An aspartate on a helix of our target, a PqqD family protein, holds out its charge to a loop of the starting nanobody, which meets it with backbone and side-chain hydrogen bonds.

The target sequence, possibly one domain of the protein: MNDKNYQKKKNLKQRNMESKLLLYDLDKGSLIELNNSAKYIWSKIEDKTMDDLINDYAEHYGIEHEIAVIDVITVTDELIKNGFITEM

The starting nanobody: QVQLVESGGGLVQAGGSLRLSCAASGFTITDGVMHWYRQAPGKEREWVAAITGYSGSTHYADSVKGRFTISRDNAKNTVYLQMNSLKPEDTAVYYCNVIWDALSNRRKDYWGQGTQVTVSS

A model of the two together, with the target as the first chain:
């Protein structure tokens, strides 16, 4: 059971653009961009466990659960690596 | 050059165990999400397990949960799949795969050649 919860970095800025979301780490001065599916995950990530996020992602995009697992775990791991979320 | 080389497959009786290895070169296994997939004759390739690169969290398909364990040895740049309580329906070619760069639309993945696992009844 993947019961983990995540918390977004506090000192950041977001800029919503038509096809992507830009995240700025104001401490490190670094920037990343999120595609639409990563943006969806970002919008839900503080409110849900990993399992709930995967299920919601699968329902939202109308895809198989296992595809959703792959997409969600890859995005969340990259957000952790870049310091934009932390495990609680 | 990115390479993934699977080994450890073979013939085993139902109820037995095997440990598969995936030796990686050309990248560091913590840079992406490492996966095991399998493909049985006449079937589509199906996902089995994953270990995330940075956090090291593990994830499993329902069909193998509780029987299979994915792990890694970062010093050897190698991912493992411990397969216990094997059933004839686990018979397949097992493939190692890595995925990274998922935040952009330039997602990349790479595949190994596969290793055959045959479970006799």
């Amino acid at each position: 059971m993947n019961d983990k919860n995540y918390q977004k970095k506090k000192n950041l800025k977001q800029r919503n653009m038509e096809s992507k979301l830009l995240l700025y780490d104001l401490d490190k001065g670094s920037l990343i961009e999120l595609n639409n599916s990563a943006k969806y995950i970002w919008s839900k990530i503080e409110d849900k466990t990993m399992d709930d996020l995967i299920n919601d992602y699968a329902e939202h995009y109308g895809i198989e659960h296992e595809i959703a697992v792959i997409d969600v775990i890859t995005v969340t791991d990259e957000l952790i690596k870049n310091g934009f979320i932390t495990e609680m | 050059q990115v390479q993934l080389v699977e080994s450890g497959g073979g013939l085993v009786q139902a109820g037995g165990s095997l440990r598969l290895s995936c030796a990686a070169s050309g990248f560091t296994i913590t840079d992406g999400v490492m996966h095991w997939y399998r493909q049985a004759p006449g079937k589509e390739r199906e996902w089995v397990a994953a270990i995330t690169g940075y956090s090291g969290s593990t994830h499993y398909a329902d069909s193998v949960k509780g029987r299979f364990t994915i792990s890694r040895d970062n010093a050897k740049n190698t991912v493992y799949l411990q397969m216990n309580s094997l059933k004839p329906e686990d018979t397949a070619v097992y493939y190692c795969n890595v995925i990274w760069d998922a935040l952009s639309n330039r997602r990349k993945d790479y595949w190994g050649q596969g290793t055959q696992v045959t479970v006799s009844s």

That aspartate is the target's D77, and we number straight along each chain rather than by an antibody scheme. Every structure and binding change here is computed, not measured. Each design adds substitutions to the parent sequence, the best binder so far.

What affinity change should we expect from T52W, Y54T and A102Y together? In CDR2, T52 rests against the target's I73 and D77, and Y54 against its I80 and K81; in CDR3, A102 touches its T74. A large predicted decrease. No reliable binding pose emerges. Large rings may crowd the helix, but we cannot single out a substitution.

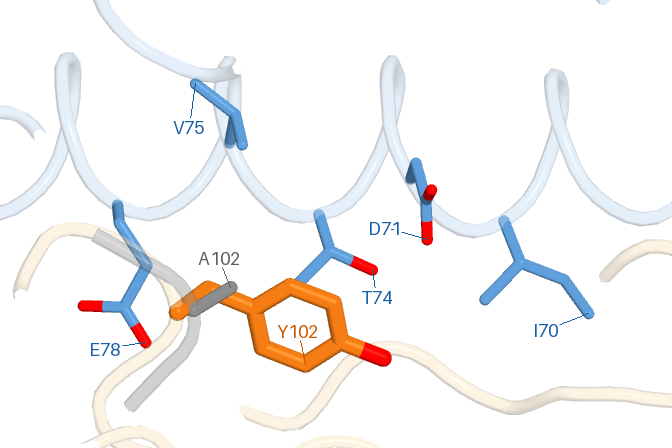
A102Y near the target's D71, T74, V75 and E78, with the old side chain gray, the new one orange and target residues blue. In every panel, a dashed line is a polar contact in that particular model; the text counts only contacts that most of the models share.

If we introduce T58L, H59L and R107Y, should the binder improve? T58 grazes the target's N2, H59 hydrogen-bonds to that residue and touches the target's I73, and R107 forms a salt bridge with its D71. No, expect a steep decline. The binder cannot be placed with confidence, possibly because polar contacts are removed at separate sites.

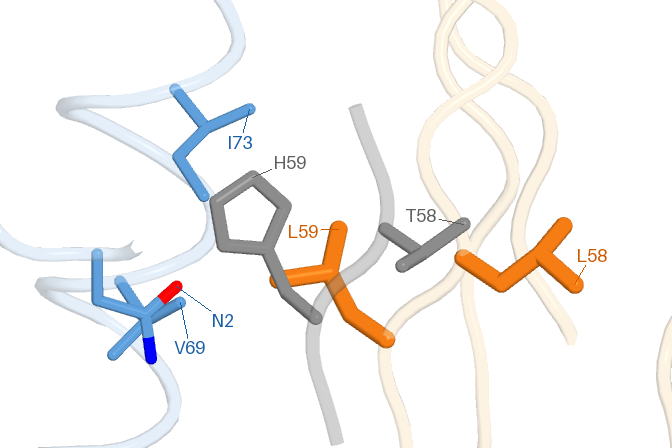
H59L and T58L near the target's N2, V69 and I73.

So if I introduce A50F, H59Y and L103R, does binding go down? A50 and H59 lie by the target's I73, while L103 nestles among its L34, V75, E78 and L79. Yes, predicted binding drops sharply. The pose is uncertain. Arginine seems ill suited to that largely nonpolar pocket, though the new rings could also contribute.

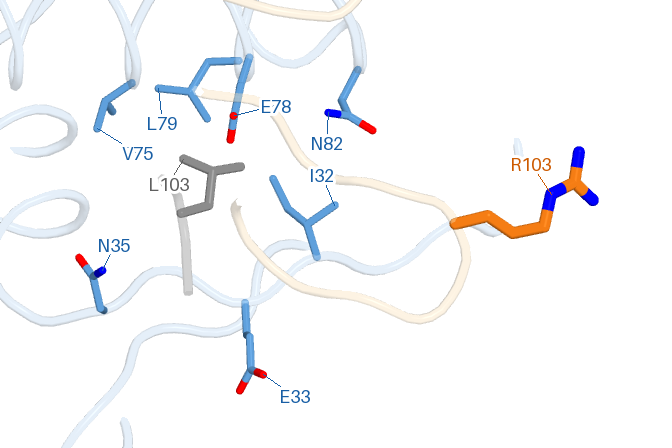
L103R, laid onto the earlier design's pose, near the target's I32, V75, E78 and L79.

Is the S104T design a better binder than the parent sequence? S104, in CDR3, makes a backbone hydrogen bond with the target's N35. No, they are predicted to be on par. Threonine preserves that bond and leans on the target's E33, which apparently adds little. We stay with serine.

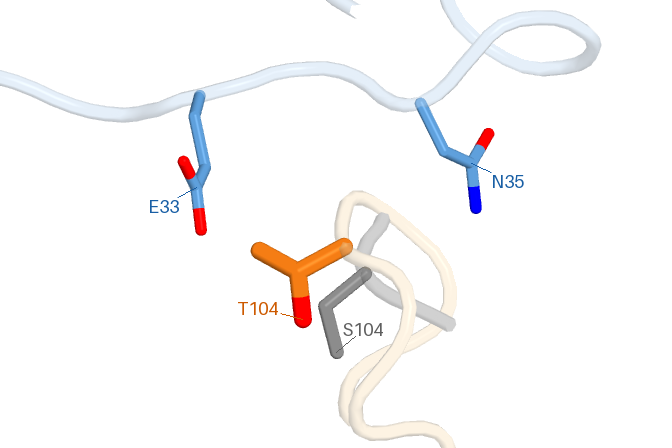
S104T beside the target's E33 and N35.

What is your call on T58I, D101N and N105D: keep, cut or indifferent? T58 and N105 only brush the target's N2 and N35, respectively, and D101 has a backbone hydrogen bond to its E78. Keep; predicted binding improves, and this becomes the parent sequence. I58 has no lasting contact, N101 and D105 behave like their predecessors, and the binder's T52 gains a hydrogen bond to the target's D77. That bond may help, but no single substitution can take the credit.

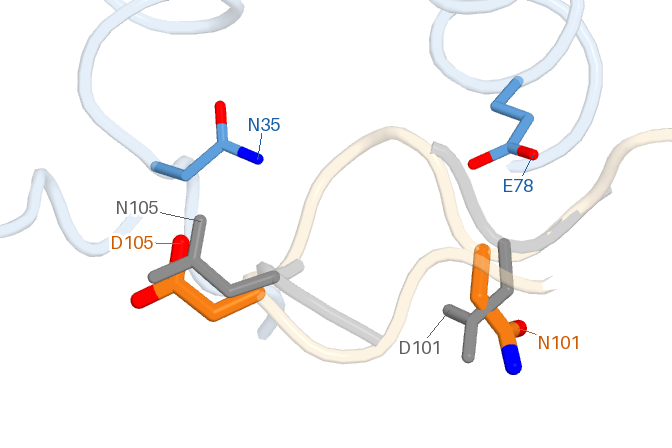
D101N and N105D near the target's N35 and E78.

How should affinity change with W100R, A102Y and S104N? W100 skims the target's E78, A102 touches its T74, and both A102 and S104 make backbone bonds with its N35. A decrease is predicted. R100 stays peripheral and N104 reaches the target's E33. Y102 spreads over the target's D71, T74 and V75 and hydrogen-bonds to D71, while the binder's R107 loses its salt bridge there. The tyrosine may be displacing a more useful partner.

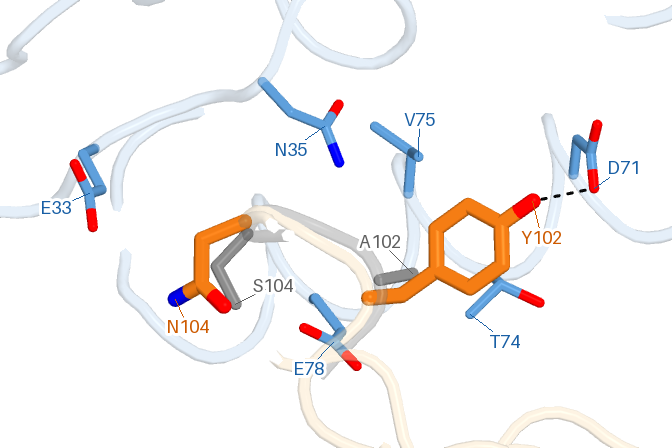
A102Y and S104N with the target's E33, N35, D71, T74 and V75.

Should we expect S55W to improve the binder? S55 hydrogen-bonds to the target's D77 through both backbone and side chain. No, expect a large decline. Tryptophan lies against the target's I80 and E87 instead, and the binder's T52 also loses its bond to D77. Despite some new contacts nearby, the bulky ring probably unsettles CDR2's fit around the aspartate.

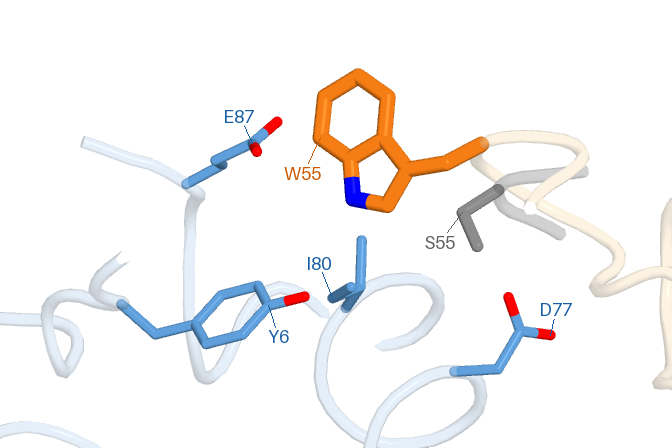
S55W among the target's D77, I80 and E87.

If I introduce Y54H, L103K and S104G, does binding go down? Y54 covers the target's I80 and K81, L103 fills the pocket by its V75 and L79, and S104 bonds to its N35. Yes, the predicted drop is severe. H54 retains the tyrosine's contacts, but K103 leaves the pocket and merely grazes the target's E33. G104 loses its bond, and CDR2 loses side-chain bonds to the target's D77. The emptied pocket is a likely cause, though not an isolated one.

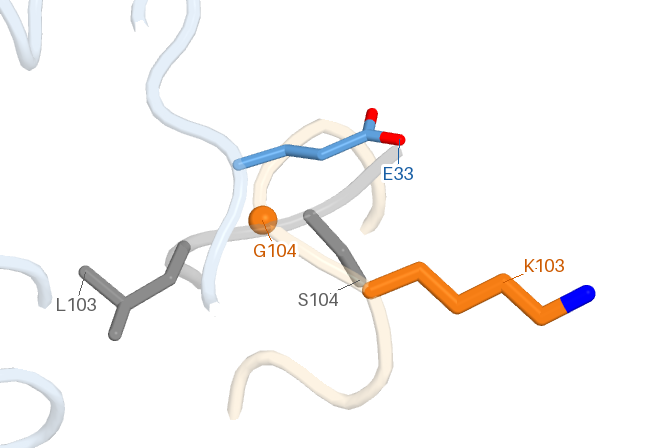
L103K and S104G near the target's E33, with the old binder laid onto the new pose.

Does a design with V33T, Y54D and A102L bind better than the parent sequence? V33, in CDR1, and A102 both touch the target's T74, and Y54 has a backbone bond to its D77. No, it is predicted to be far poorer. No trustworthy pose is found. Leucine may crowd the helix, or the new aspartate may repel D77.

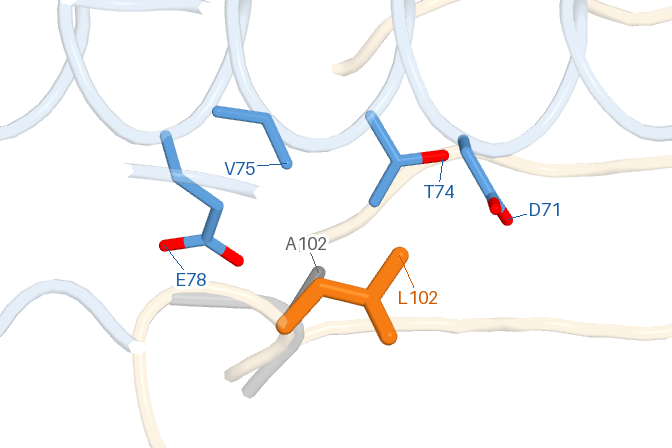
A102L near the target's D71, T74, V75 and E78.

Keep, cut or indifferent on V33T, W100R and N101D? V33 sits on the target's T74, W100 glances off its E78, and N101 has a backbone bond to E78. Keep; computed binding improves, giving a new parent sequence with aspartate restored at 101. All three positions hold their contacts, while the binder's I99 gains the target's T74 and its W47 loses the target's V69. Arginine may suit this acidic neighborhood, but it forms no salt bridge, and the contacts leave the gain largely unexplained.

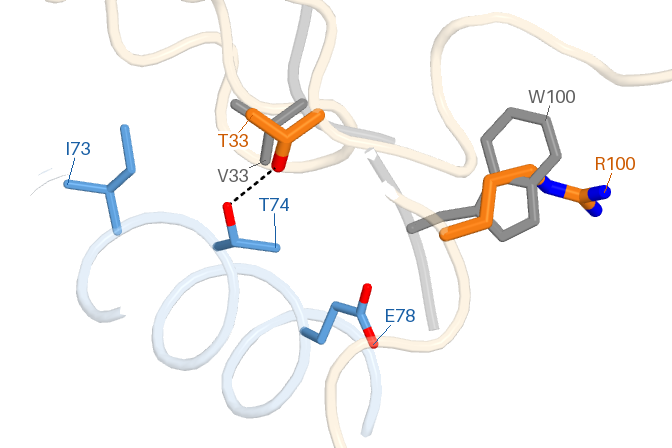
V33T and W100R near the target's I73, T74 and E78.

What affinity change do we expect from D101T? D101 meets the target's E78 through a backbone hydrogen bond. A large predicted decrease. The bond survives, and only the binder's H59 slips off the target's M1, which hardly explains so much. Aspartate and asparagine, both accepted here, share a shape; threonine branches closer to the backbone and may distort CDR3.

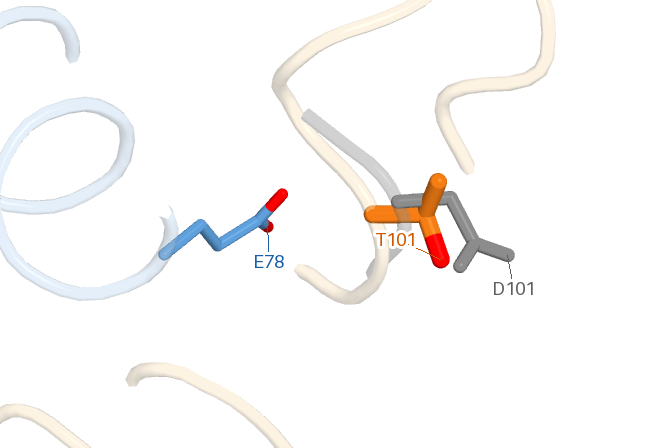
D101T beside the target's E78.

If we introduce D105I, should the binder improve? D105 makes only passing contact with the target's N35. No, expect a decline. Isoleucine is just as marginal, while the binder's L103 picks up the target's I32 and H59 again leaves the target's M1. These contacts give no clear reason, but a polar residue may suit this edge better.

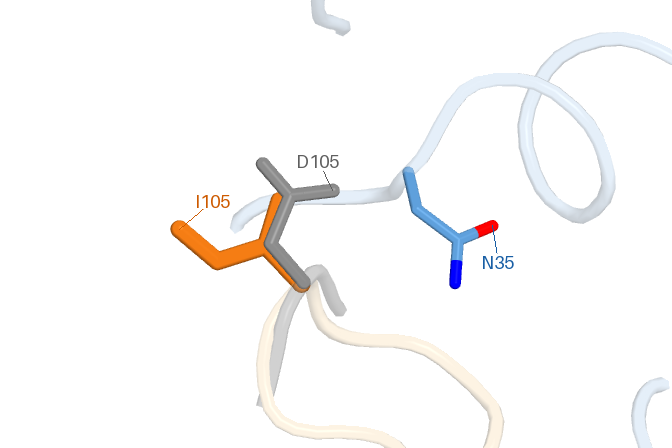
D105I beside the target's N35.

So if I introduce D31W, Y54D and R100K, does binding go down? In this parent sequence D31, in CDR1, forms a salt bridge with the target's K81, Y54 lies across its I80 and K81, and R100 skirts its E78. Yes, predicted binding drops. W31 has only a backbone bond to K81, D54 no longer covers I80, and K100 stays marginal. The binder's L103 also loses its backbone bond to E78. Giving up both a charge pair and nonpolar packing plausibly accounts for the loss.

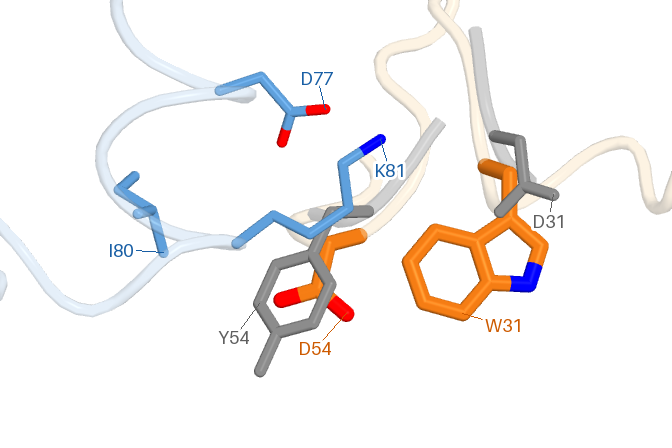
Y54D and D31W with the target's D77, I80 and K81.

Is the L103E design the better binder? L103 sits among the target's L34, V75, E78 and L79 and pairs backbone to backbone with its N35. No, it is predicted to be much poorer. Those contacts vanish, and both E103 and the binder's D101 end up close to the like-charged E78 of the target. The binder's D31 loses its salt bridge too. With this substitution made alone, we can infer that the pocket favors a hydrophobic side chain, as the arginine and lysine designs suggested.

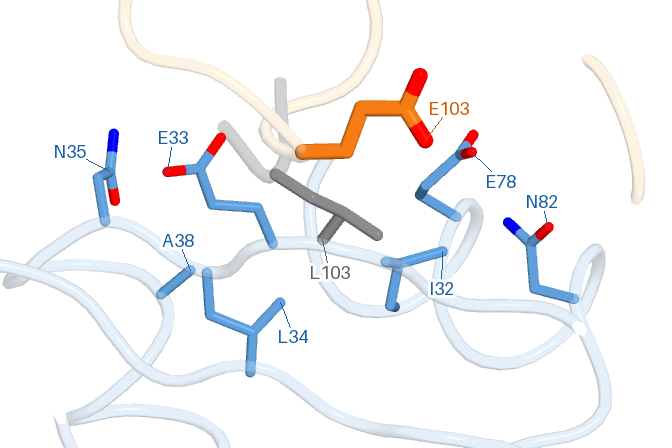
L103E near the target's I32, L34, N35 and E78.

What is your call on S55G? Both the hydroxyl and the backbone of S55 bond to the target's D77. Indifferent; predicted binding is flat, so serine stays. Glycine retains the backbone bond, and the hydroxyl appears dispensable. Tryptophan's trouble here was therefore probably its size.

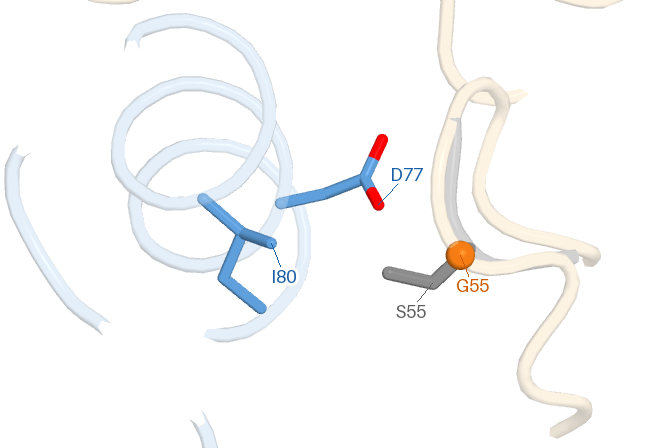
S55G near the target's D77 and I80.

What affinity change do we expect from S104T in the present parent sequence? S104 now touches the target's E33 as well as bonding to its N35. A predicted increase, and we carry it forward. Threonine holds the N35 bond and settles against the target's I32, as does the binder's L103, while D105 gains a salt bridge with the target's K20. This substitution was neutral when position 105 was asparagine, so its value may depend on the aspartate, although other positions have changed too.

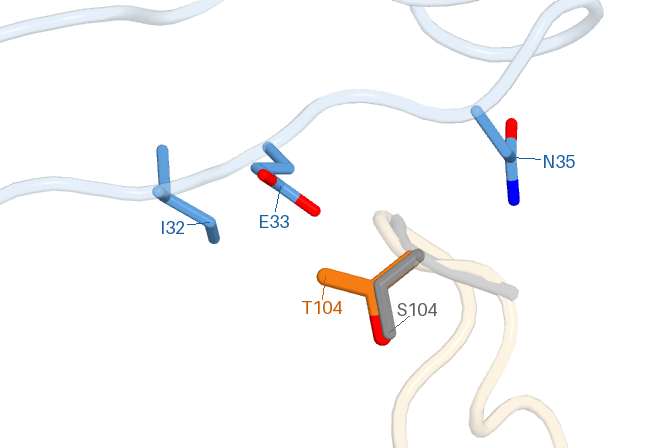
S104T with the target's I32, E33 and N35.

Should R107Y improve the binder? R107, in CDR3, pairs its positive charge with the target's D71. No, expect a decline. Tyrosine finds no steady partner, and the binder's framework residue Y37 loses touch with the target's I70. The salt bridge seems worth having, since a neutral ring cannot replace it.

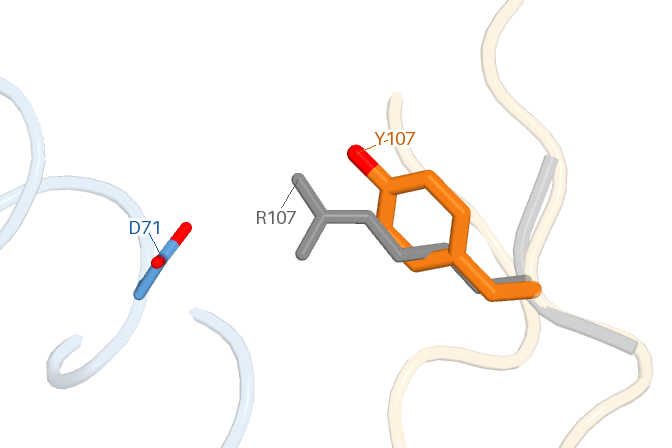
R107Y near the target's D71.

If I introduce T104V, does binding go down? T104 rests on the target's I32 and has a backbone bond to its N35. Yes, predicted binding falls a long way. The backbone bond remains, but the I32 contact goes, along with the binder's D105 salt bridge and Y37 contact. Valine has nearly threonine's shape, so the missing hydroxyl probably matters, perhaps for holding the loop in position.

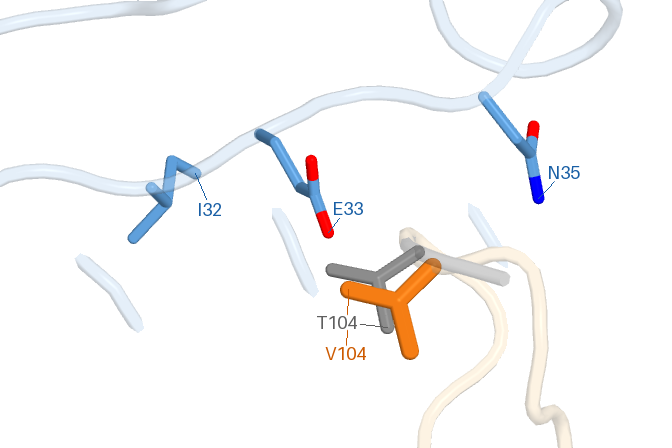
T104V with the target's I32, E33 and N35.

Is a design with G53D, S55N and T104F a better binder than the parent sequence? G53 and S55 both hydrogen-bond to the target's D77, and T104 touches its I32. No, it is predicted to be far poorer. No dependable pose appears. An acid beside D77 and a ring in place of the hydroxyl at 104 are both plausible causes.

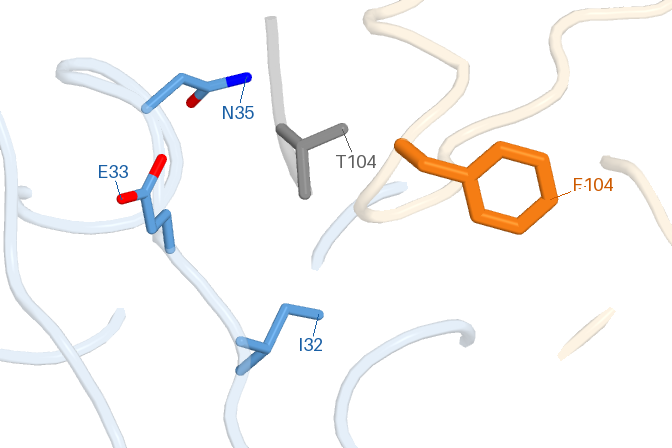
T104F, laid onto the earlier design's pose, near the target's I32, E33 and N35.

The best design overall carries V33T, T58I, W100R, S104T and N105D. It is predicted to bind far better than the starting nanobody, with a confidently modelled interface.

Its sequence: QVQLVESGGGLVQAGGSLRLSCAASGFTITDGTMHWYRQAPGKEREWVAAITGYSGSIHYADSVKGRFTISRDNAKNTVYLQMNSLKPEDTAVYYCNVIRDALTDRRKDYWGQGTQVTVSS

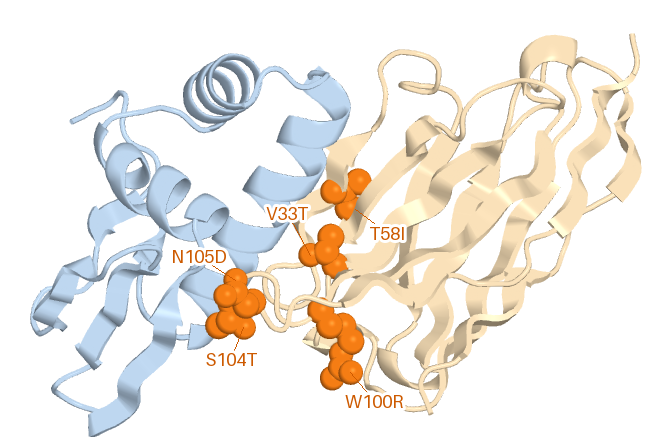
The whole final complex, with the target pale blue, the binder pale orange and side chains that differ from the start as orange spheres.

So what does this target want? The predictions favor a leucine at binder position 103, seated among the target's I32, L34, V75, E78 and L79, with the surrounding CDR3 backbone bonded to the target's N35 and E78. They favor aspartate or asparagine at 101, a small residue at 102, and threonine at 104 beside aspartate at 105. Around the target's D77, they favor a compact CDR2, with T52, G53 and serine or glycine at 55, while Y54 covers the target's I80 and K81.

At the rim, the favored design pairs the binder's D31, D105 and R107 with the target's K81, K20 and D71, respectively. Its H35, Y37 and W47 rest on the target's I70, though these positions are never varied. The predictions argue against charge at 103, bulk at 55, threonine at 101, hydrophobic residues at 104 or 105, and removing the charge at 107. Larger residues at 102 and acids at 53 or 54 also look unfavorable, but that evidence comes only from combined substitutions.